Engineer: The target is signal peptidase I, with this sequence: MLPFGRFRVADGSMEPTLRAGDHVLVYRWAYRRTRPRSGDVVVLRDPEDADRYLVKRVAETKPPDRVVVLGDNRAASRDSRHFGLVGVGSIVGKVVVRARG

The starting minibinder is: MSRIITMDEEEWLETRENLAAVGIPEEDVDALQRIFEAYMEYVRDNPSGPSENVEEFLREHPEAYAAYQRLKEKHPALADVVTDVLYDLARQ

Predicted complex (target, then binder):
């Protein structure tokens, strides 16, 4: 399978970078050989609901395999300020293209 | 004598749909497909050597190189991913 997934942004937690209705192309192999970096926009499984996905920005990396993720819209984002560090294994991939919905 | 759809073609249909859904123009989607198809043929034709160098491949394949350059101008983040994808495909 080629390494591109597509997700529709469902909320405003990443405004103004992403808005509800935007589509993102996700590169699923981004972190096979490299670690996430601060500034990367990623899709991850929701730590509090495994059936849901979140889109957040990597704010900080914590070796060996944890990250702090934050929404760009701080007031409207549920993120590491609420659920703590996220394992890199829960990251689906890196957002590489955004299209307005 | 019917046309047989390979597994690679089915994977490309899904990939094309995902790229189109994020607004990548059909021309750029076609360019990506040409790059990946040419690279897979290149690897098949050179099975014994370490000629899996992505940059060397692009320099030696003018159509693929031109397609990559157009992609780099319009979608630089995606173009960067292209080289990483080719590298991982060569290792499979």

Analyst: All structures and effects on binding discussed here are computed predictions, not laboratory measurements.

Engineer: The first round changes the binder by E14L, N18H and D84E. Is that positive, negative or null for affinity?

Analyst: Negative, the prediction says, so the starting design remains the incumbent. There, binder N18 hydrogen-bonds to the backbone of target F4 and rests against target R6, D84 lies against target Y27, and E14 has no stable partner. The variant can't be placed reliably, so the cause is unclear.

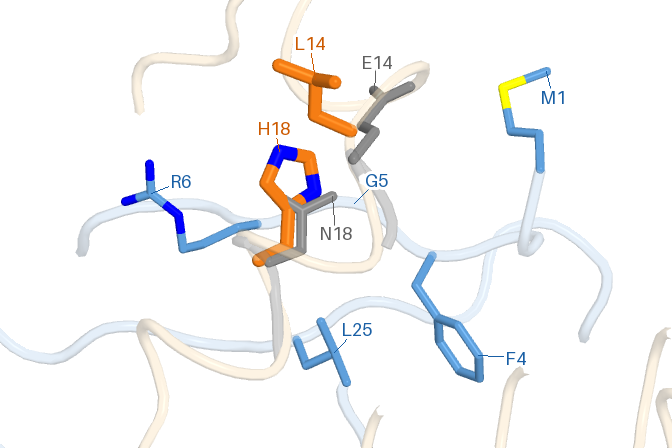
N18H and E14L, with old side chains gray, new ones orange, and target M1, F4, G5, R6 and L25 blue. Only one of the repeated predictions is pictured each time, with dashes for its possible hydrogen bonds; a bond that most other predictions lack is treated as absent in the text.

Engineer: I only have budget for variants that improve binding. Does T6R with M7F and V81A qualify?

Analyst: It qualifies; predicted binding rises sharply, making this the incumbent. Binder F7 reaches target P3, which methionine didn't, and aromatic rings often stack well on proline. A81 keeps target F4 and Y27 but releases V96. Meanwhile, binder L78 gains target L25 and V96, and H75 gains target V97. The smaller alanine may let the helix settle closer, though no substitution can be credited alone. Binder position 6 makes no lasting contact either way.

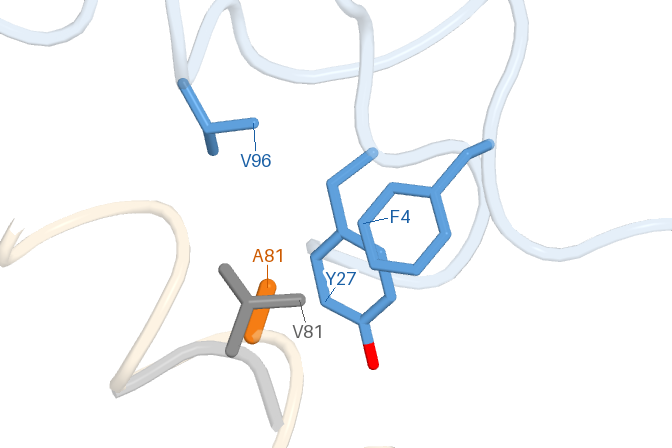
V81A with target F4, Y27 and V96.

Engineer: If a variant with V29A, E56R and V85N were built, would it beat the incumbent?

Analyst: Probably not; it's predicted to fall far short. Binder positions 29 and 56 don't engage the target. V85 sits against target P3, Y27 and W29, and asparagine trades the Y27 packing for a backbone hydrogen bond. A polar amide plausibly pays too much to shed water among those rings.

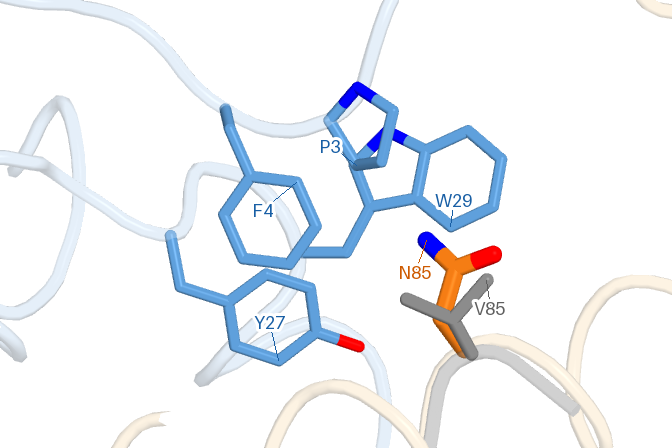
V85N with target P3, F4, Y27 and W29.

Engineer: Rate T15S, A21E and L78R for affinity.

Analyst: Strongly negative in the prediction, with no dependable bound arrangement. In the incumbent, T15 grazes target L2, A21 touches target R6, and L78 nestles among target F4, L25, V96 and V97. Pushing a charge into that greasy patch is my main suspect, though it isn't isolated.

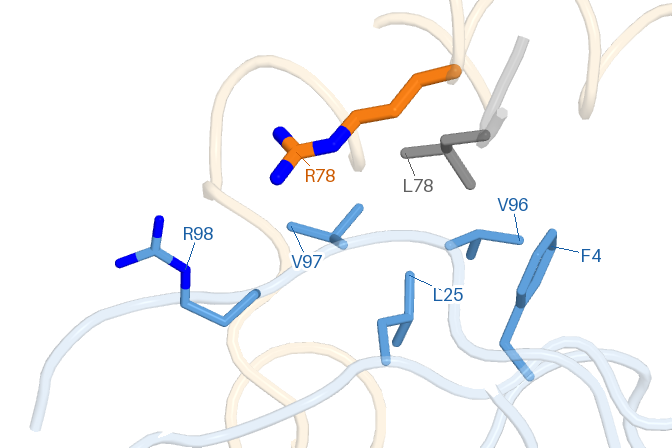
L78R laid onto the earlier design's pose, with target F4, L25, V96, V97 and R98.

Engineer: Does N18S with E41K and D88A earn a place in the budget?

Analyst: It doesn't; predicted binding is flat. Serine loses binder N18's hydrogen bond to target R6 and only brushes target G5, R6 and L25. A88 stays on target W29 but gives up the salt bridge to target R33, and binder position 41 remains out of contact. Those polar links may be dispensable, or the changes may offset each other.

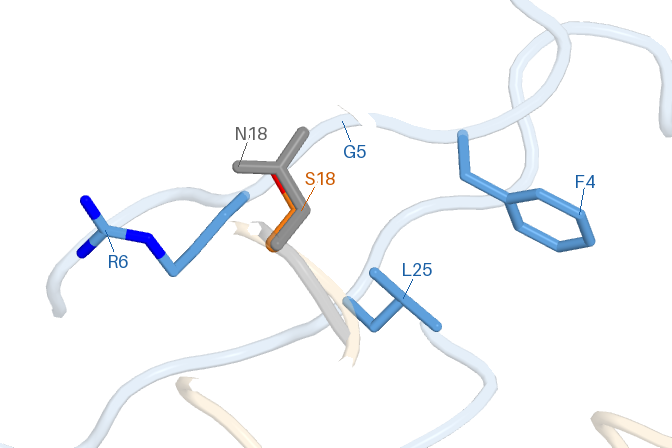
N18S with target F4, G5, R6 and L25.

Engineer: Would T15I plus Y65R outperform the incumbent?

Analyst: Most likely, yes; modelled binding improves, and both carry forward. Binder T15 only skims target L2, whereas isoleucine packs against it. Binder position 65 has no steady contact before or after, so the likelier explanation is that the target's leucine gets a larger, fully nonpolar partner.

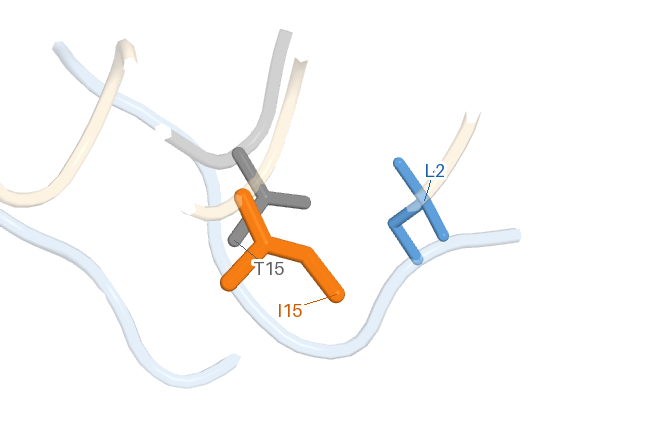
T15I with target L2.

Engineer: How do E11Q and R91S rate together?

Analyst: Null, most likely; computed affinity is about the same, so the incumbent stays. Binder position 11 leans on target L2 as either glutamate or glutamine, which are similar in length. Serine removes binder R91's positive charge from beside target R33, but that brings no evident gain here.

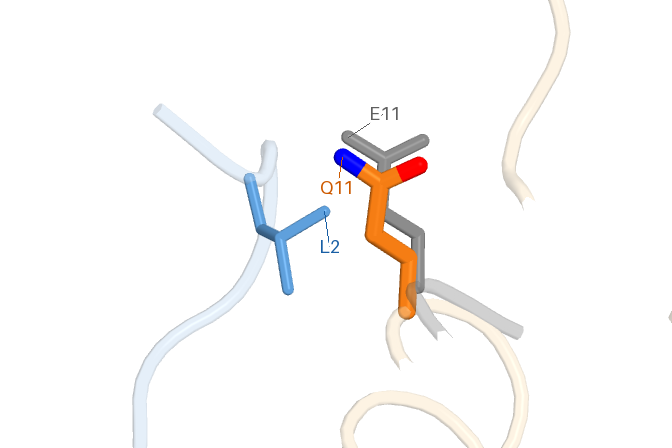
E11Q with target L2.

Engineer: Does the combination of G23N, F36I and D88V qualify?

Analyst: It does; predicted binding goes up, and it becomes the incumbent. Binder V88 replaces the salt bridge to target R33 with packing on that residue, and stays against target W29, whose ring may prefer a nonpolar neighbor. Binder N23 newly touches target A99, while position 36 makes no contact. Elsewhere, L19 gains target L25, V85 gains a backbone hydrogen bond to target Y27, and H75 loses target V97. The benefit could be shared.

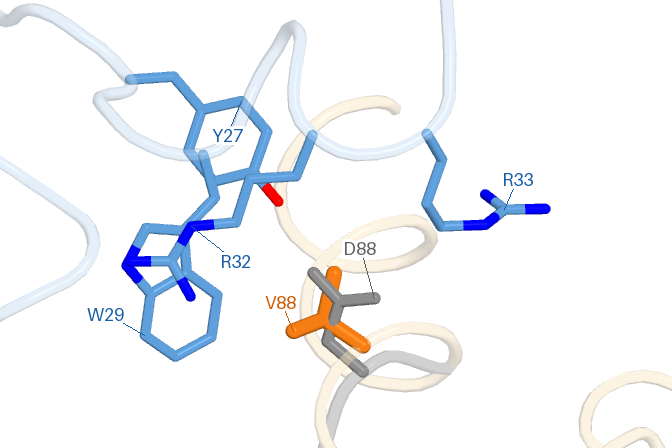
D88V with target Y27, W29, R32 and R33.

Engineer: Suppose F7R and E11D were built in. Would that bind better?

Analyst: Probably not; it's expected to fall short. Binder F7 by now covers target L2, P3 and W29, and arginine holds none of them. D11 still meets target L2, and V85 picks up target F4, so losing the aromatic cover looks like the main cost.

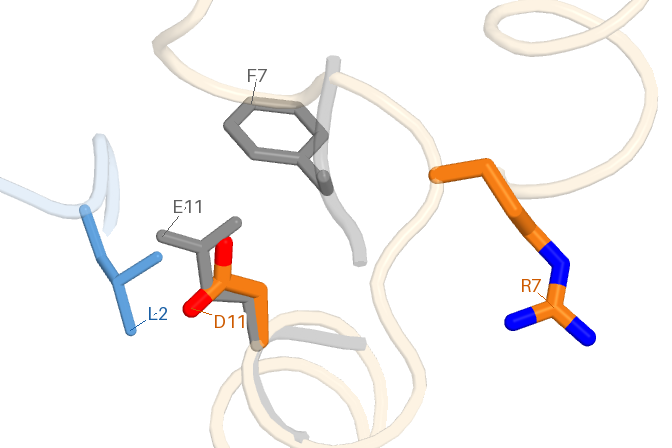
F7R and E11D with target L2, the old binder laid onto the new pose.

Engineer: Positive, negative or null for F7Y, L19Q and A81Q?

Analyst: Heavily negative, as modelled, and the binder sits differently. Y7 lacks phenylalanine's contacts with target L2, P3 and W29, and Q19 loses target L25. Q81 exchanges target Y27 for L2, keeps target F4 and hydrogen-bonds to its backbone. Each substitution adds polarity to a hydrophobic face, which may explain the shift.

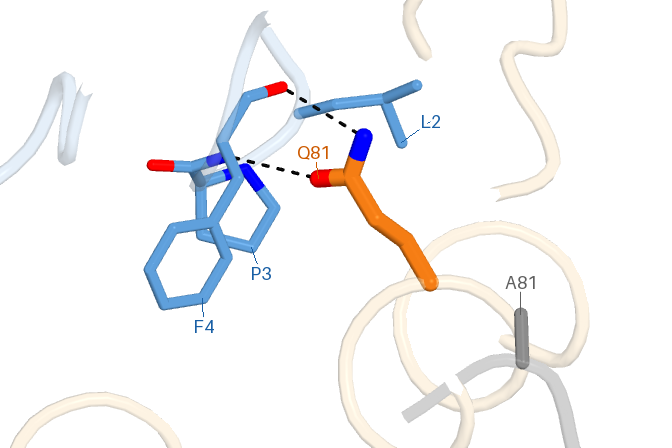
A81Q with target L2, P3 and F4, the old binder laid onto the new pose.

Engineer: Is V22A with I24M and D84G worth funding?

Analyst: It isn't; predicted binding drops steeply, and no trustworthy placement emerges. The incumbent's V22 fits against target H23, V24, L25 and V97, and its I24 also touches V97. D84 packs against and hydrogen-bonds to target Y27, and forms a salt bridge with target R33. Alanine would probably leave a gap, while glycine removes the acid and may loosen the helix.

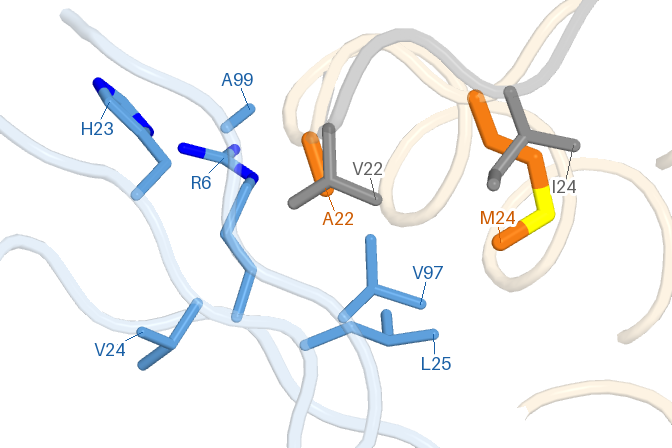
V22A and I24M laid onto the earlier design's pose, with target R6, H23, V24, L25, V97 and A99.

Engineer: Would A21R, V22A and A81R together beat the incumbent?

Analyst: Probably not; the prediction is far worse and leaves the binder's position uncertain. Besides shrinking V22, this round puts arginine where A21 touches target R6, inviting repulsion, and where A81 fits against target F4 and Y27, inviting crowding. Any of these could be responsible.

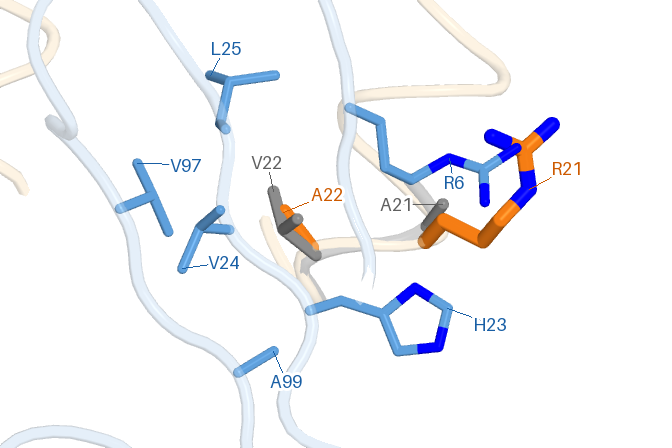
V22A and A21R laid onto the earlier design's pose, with target R6, H23, V24, L25, V97 and A99.

Engineer: Give me a rating for V22Y, D84T and V85A.

Analyst: Very negative for predicted affinity, with no reliable complex to inspect. Tyrosine may be too bulky for valine's spot by target L25 and V97. Threonine can't keep D84's salt bridge to target R33, and alanine offers less surface than V85 to target P3, Y27 and W29. Their effects can't be separated.

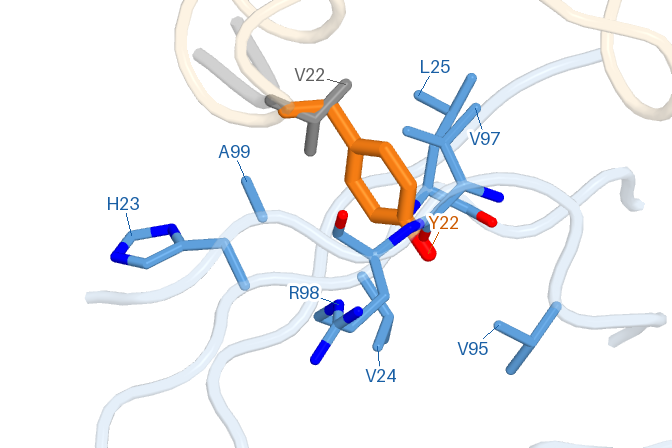
V22Y laid onto the earlier design's pose, with target H23, V24, L25, V95, V97, R98 and A99.

Engineer: Does I5L plus R91D make the budget?

Analyst: It does; computed binding goes up, and both join the incumbent. Binder R91 holds a positive charge near target R33, whereas aspartate forms a salt bridge with it. Since the round containing R91S is flat, attraction may matter more than just removing repulsion. Binder position 5 stays off the target, though an indirect effect is possible. V85 also gains target F4, and L78 loses target V97.

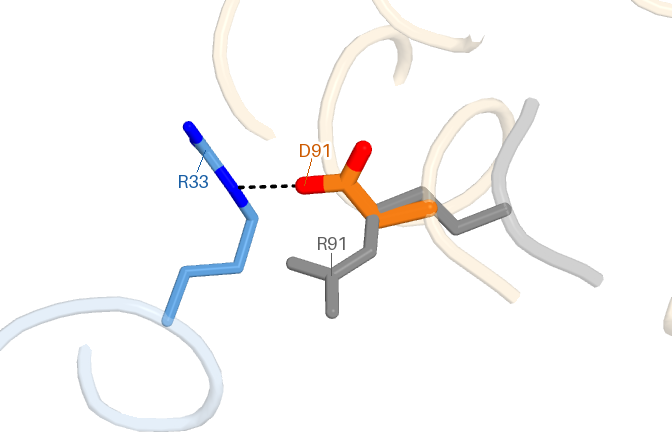
R91D with target R33.

Engineer: If built, would N23K, L32F and V85H come out ahead?

Analyst: Probably not; they're predicted to trail badly, without a credible bound position. The incumbent's N23 just grazes target A99, L32 touches target F4, and V85 sits among target P3, F4, Y27 and W29. Larger rings at 32 and 85 could crowd target F4, and histidine adds polarity too.

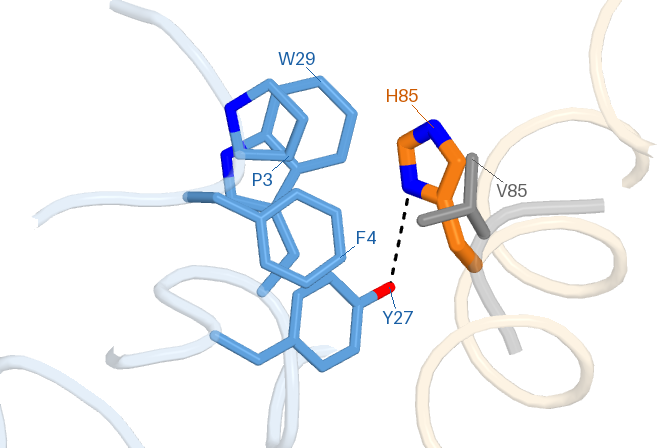
V85H with target P3, F4, Y27 and W29.

Engineer: Where do N53D and V85L land on affinity?

Analyst: Null, by the prediction, so neither is kept. Leucine preserves valine's contacts with target P3, F4, Y27 and W29, including the backbone hydrogen bond to Y27. Binder V88 adds target R32, and position 53 stays uninvolved. The site seems to tolerate a slightly larger aliphatic side chain without rewarding it.

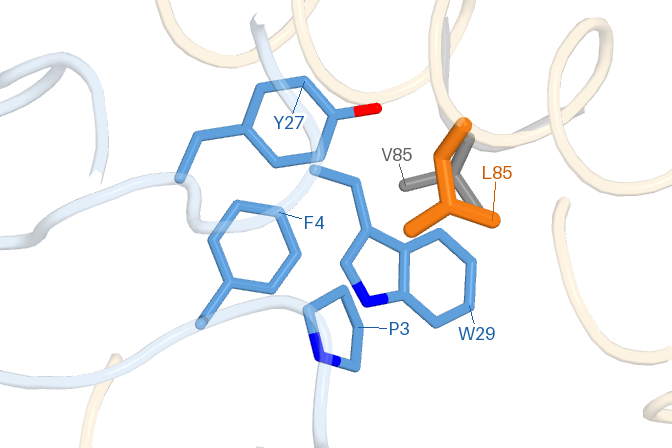
V85L with target P3, F4, Y27 and W29.

Engineer: Can I justify spending on S2G, P25S and V85Q?

Analyst: No; expected binding falls a long way. Binder positions 2 and 25 have no stable contacts in either version. Q85 retains target P3, Y27 and W29 and the backbone hydrogen bond but loses target F4. Binder I4 also loses target W29, although L78 regains target V97. As with asparagine, I suspect an amide is a poor match for this hydrophobic site.

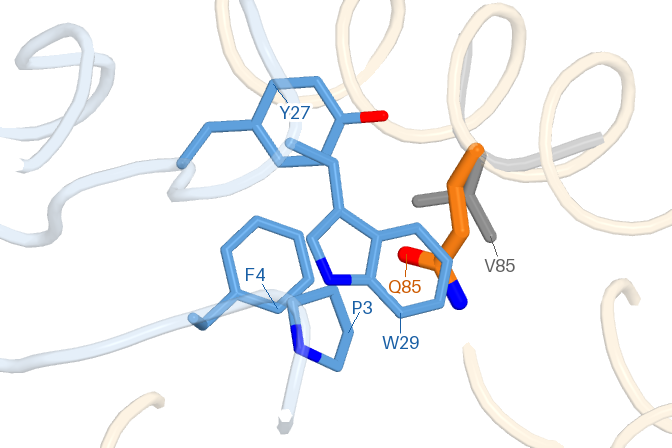
V85Q with target P3, F4, Y27 and W29.

Engineer: Which design is best overall?

Analyst: The one carrying I5L, T6R, M7F, T15I, G23N, F36I, Y65R, V81A, D88V and R91D. It's predicted to bind far better than the start, with a confidently modelled interface. Its sequence is: MSRILRFDEEEWLEIRENLAAVNIPEEDVDALQRIIEAYMEYVRDNPSGPSENVEEFLREHPEARAAYQRLKEKHPALADAVTDVLYVLADQ

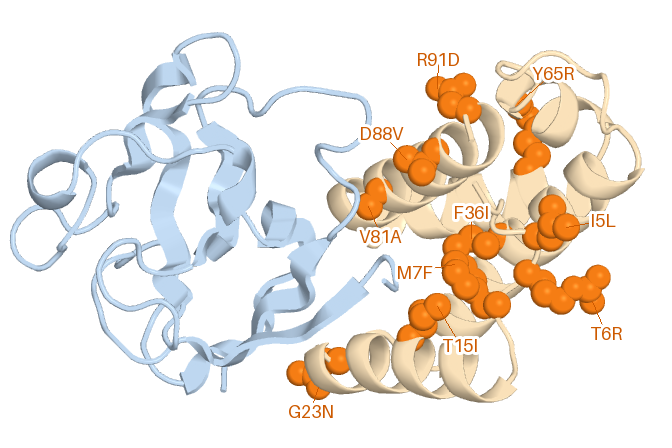
The final complex, with the target pale blue, the binder pale orange, and side chains that differ from the start as orange spheres.

Engineer: So what does this target want from a binder?

Analyst: The predictions favor closely fitted nonpolar cover for target L2, P3, F4, L25, Y27, W29 and V97. On the binder, that means phenylalanine at 7, isoleucine at 15, leucine at 19 and 78, valine at 22 and 88, a small alanine at 81, and valine or leucine at 85.

They favor polar groups where specific partners wait: binder N18 by the target's F4 backbone and R6, and aspartates at 84 and 91 by target R33. They disfavor polar or charged replacements at 7, 19, 78, 81 and 85, and either shrinking or greatly enlarging V22. Because the substitutions come in groups, each preference is an inference, with the broadest support for keeping binder position 85 aliphatic and about valine's size.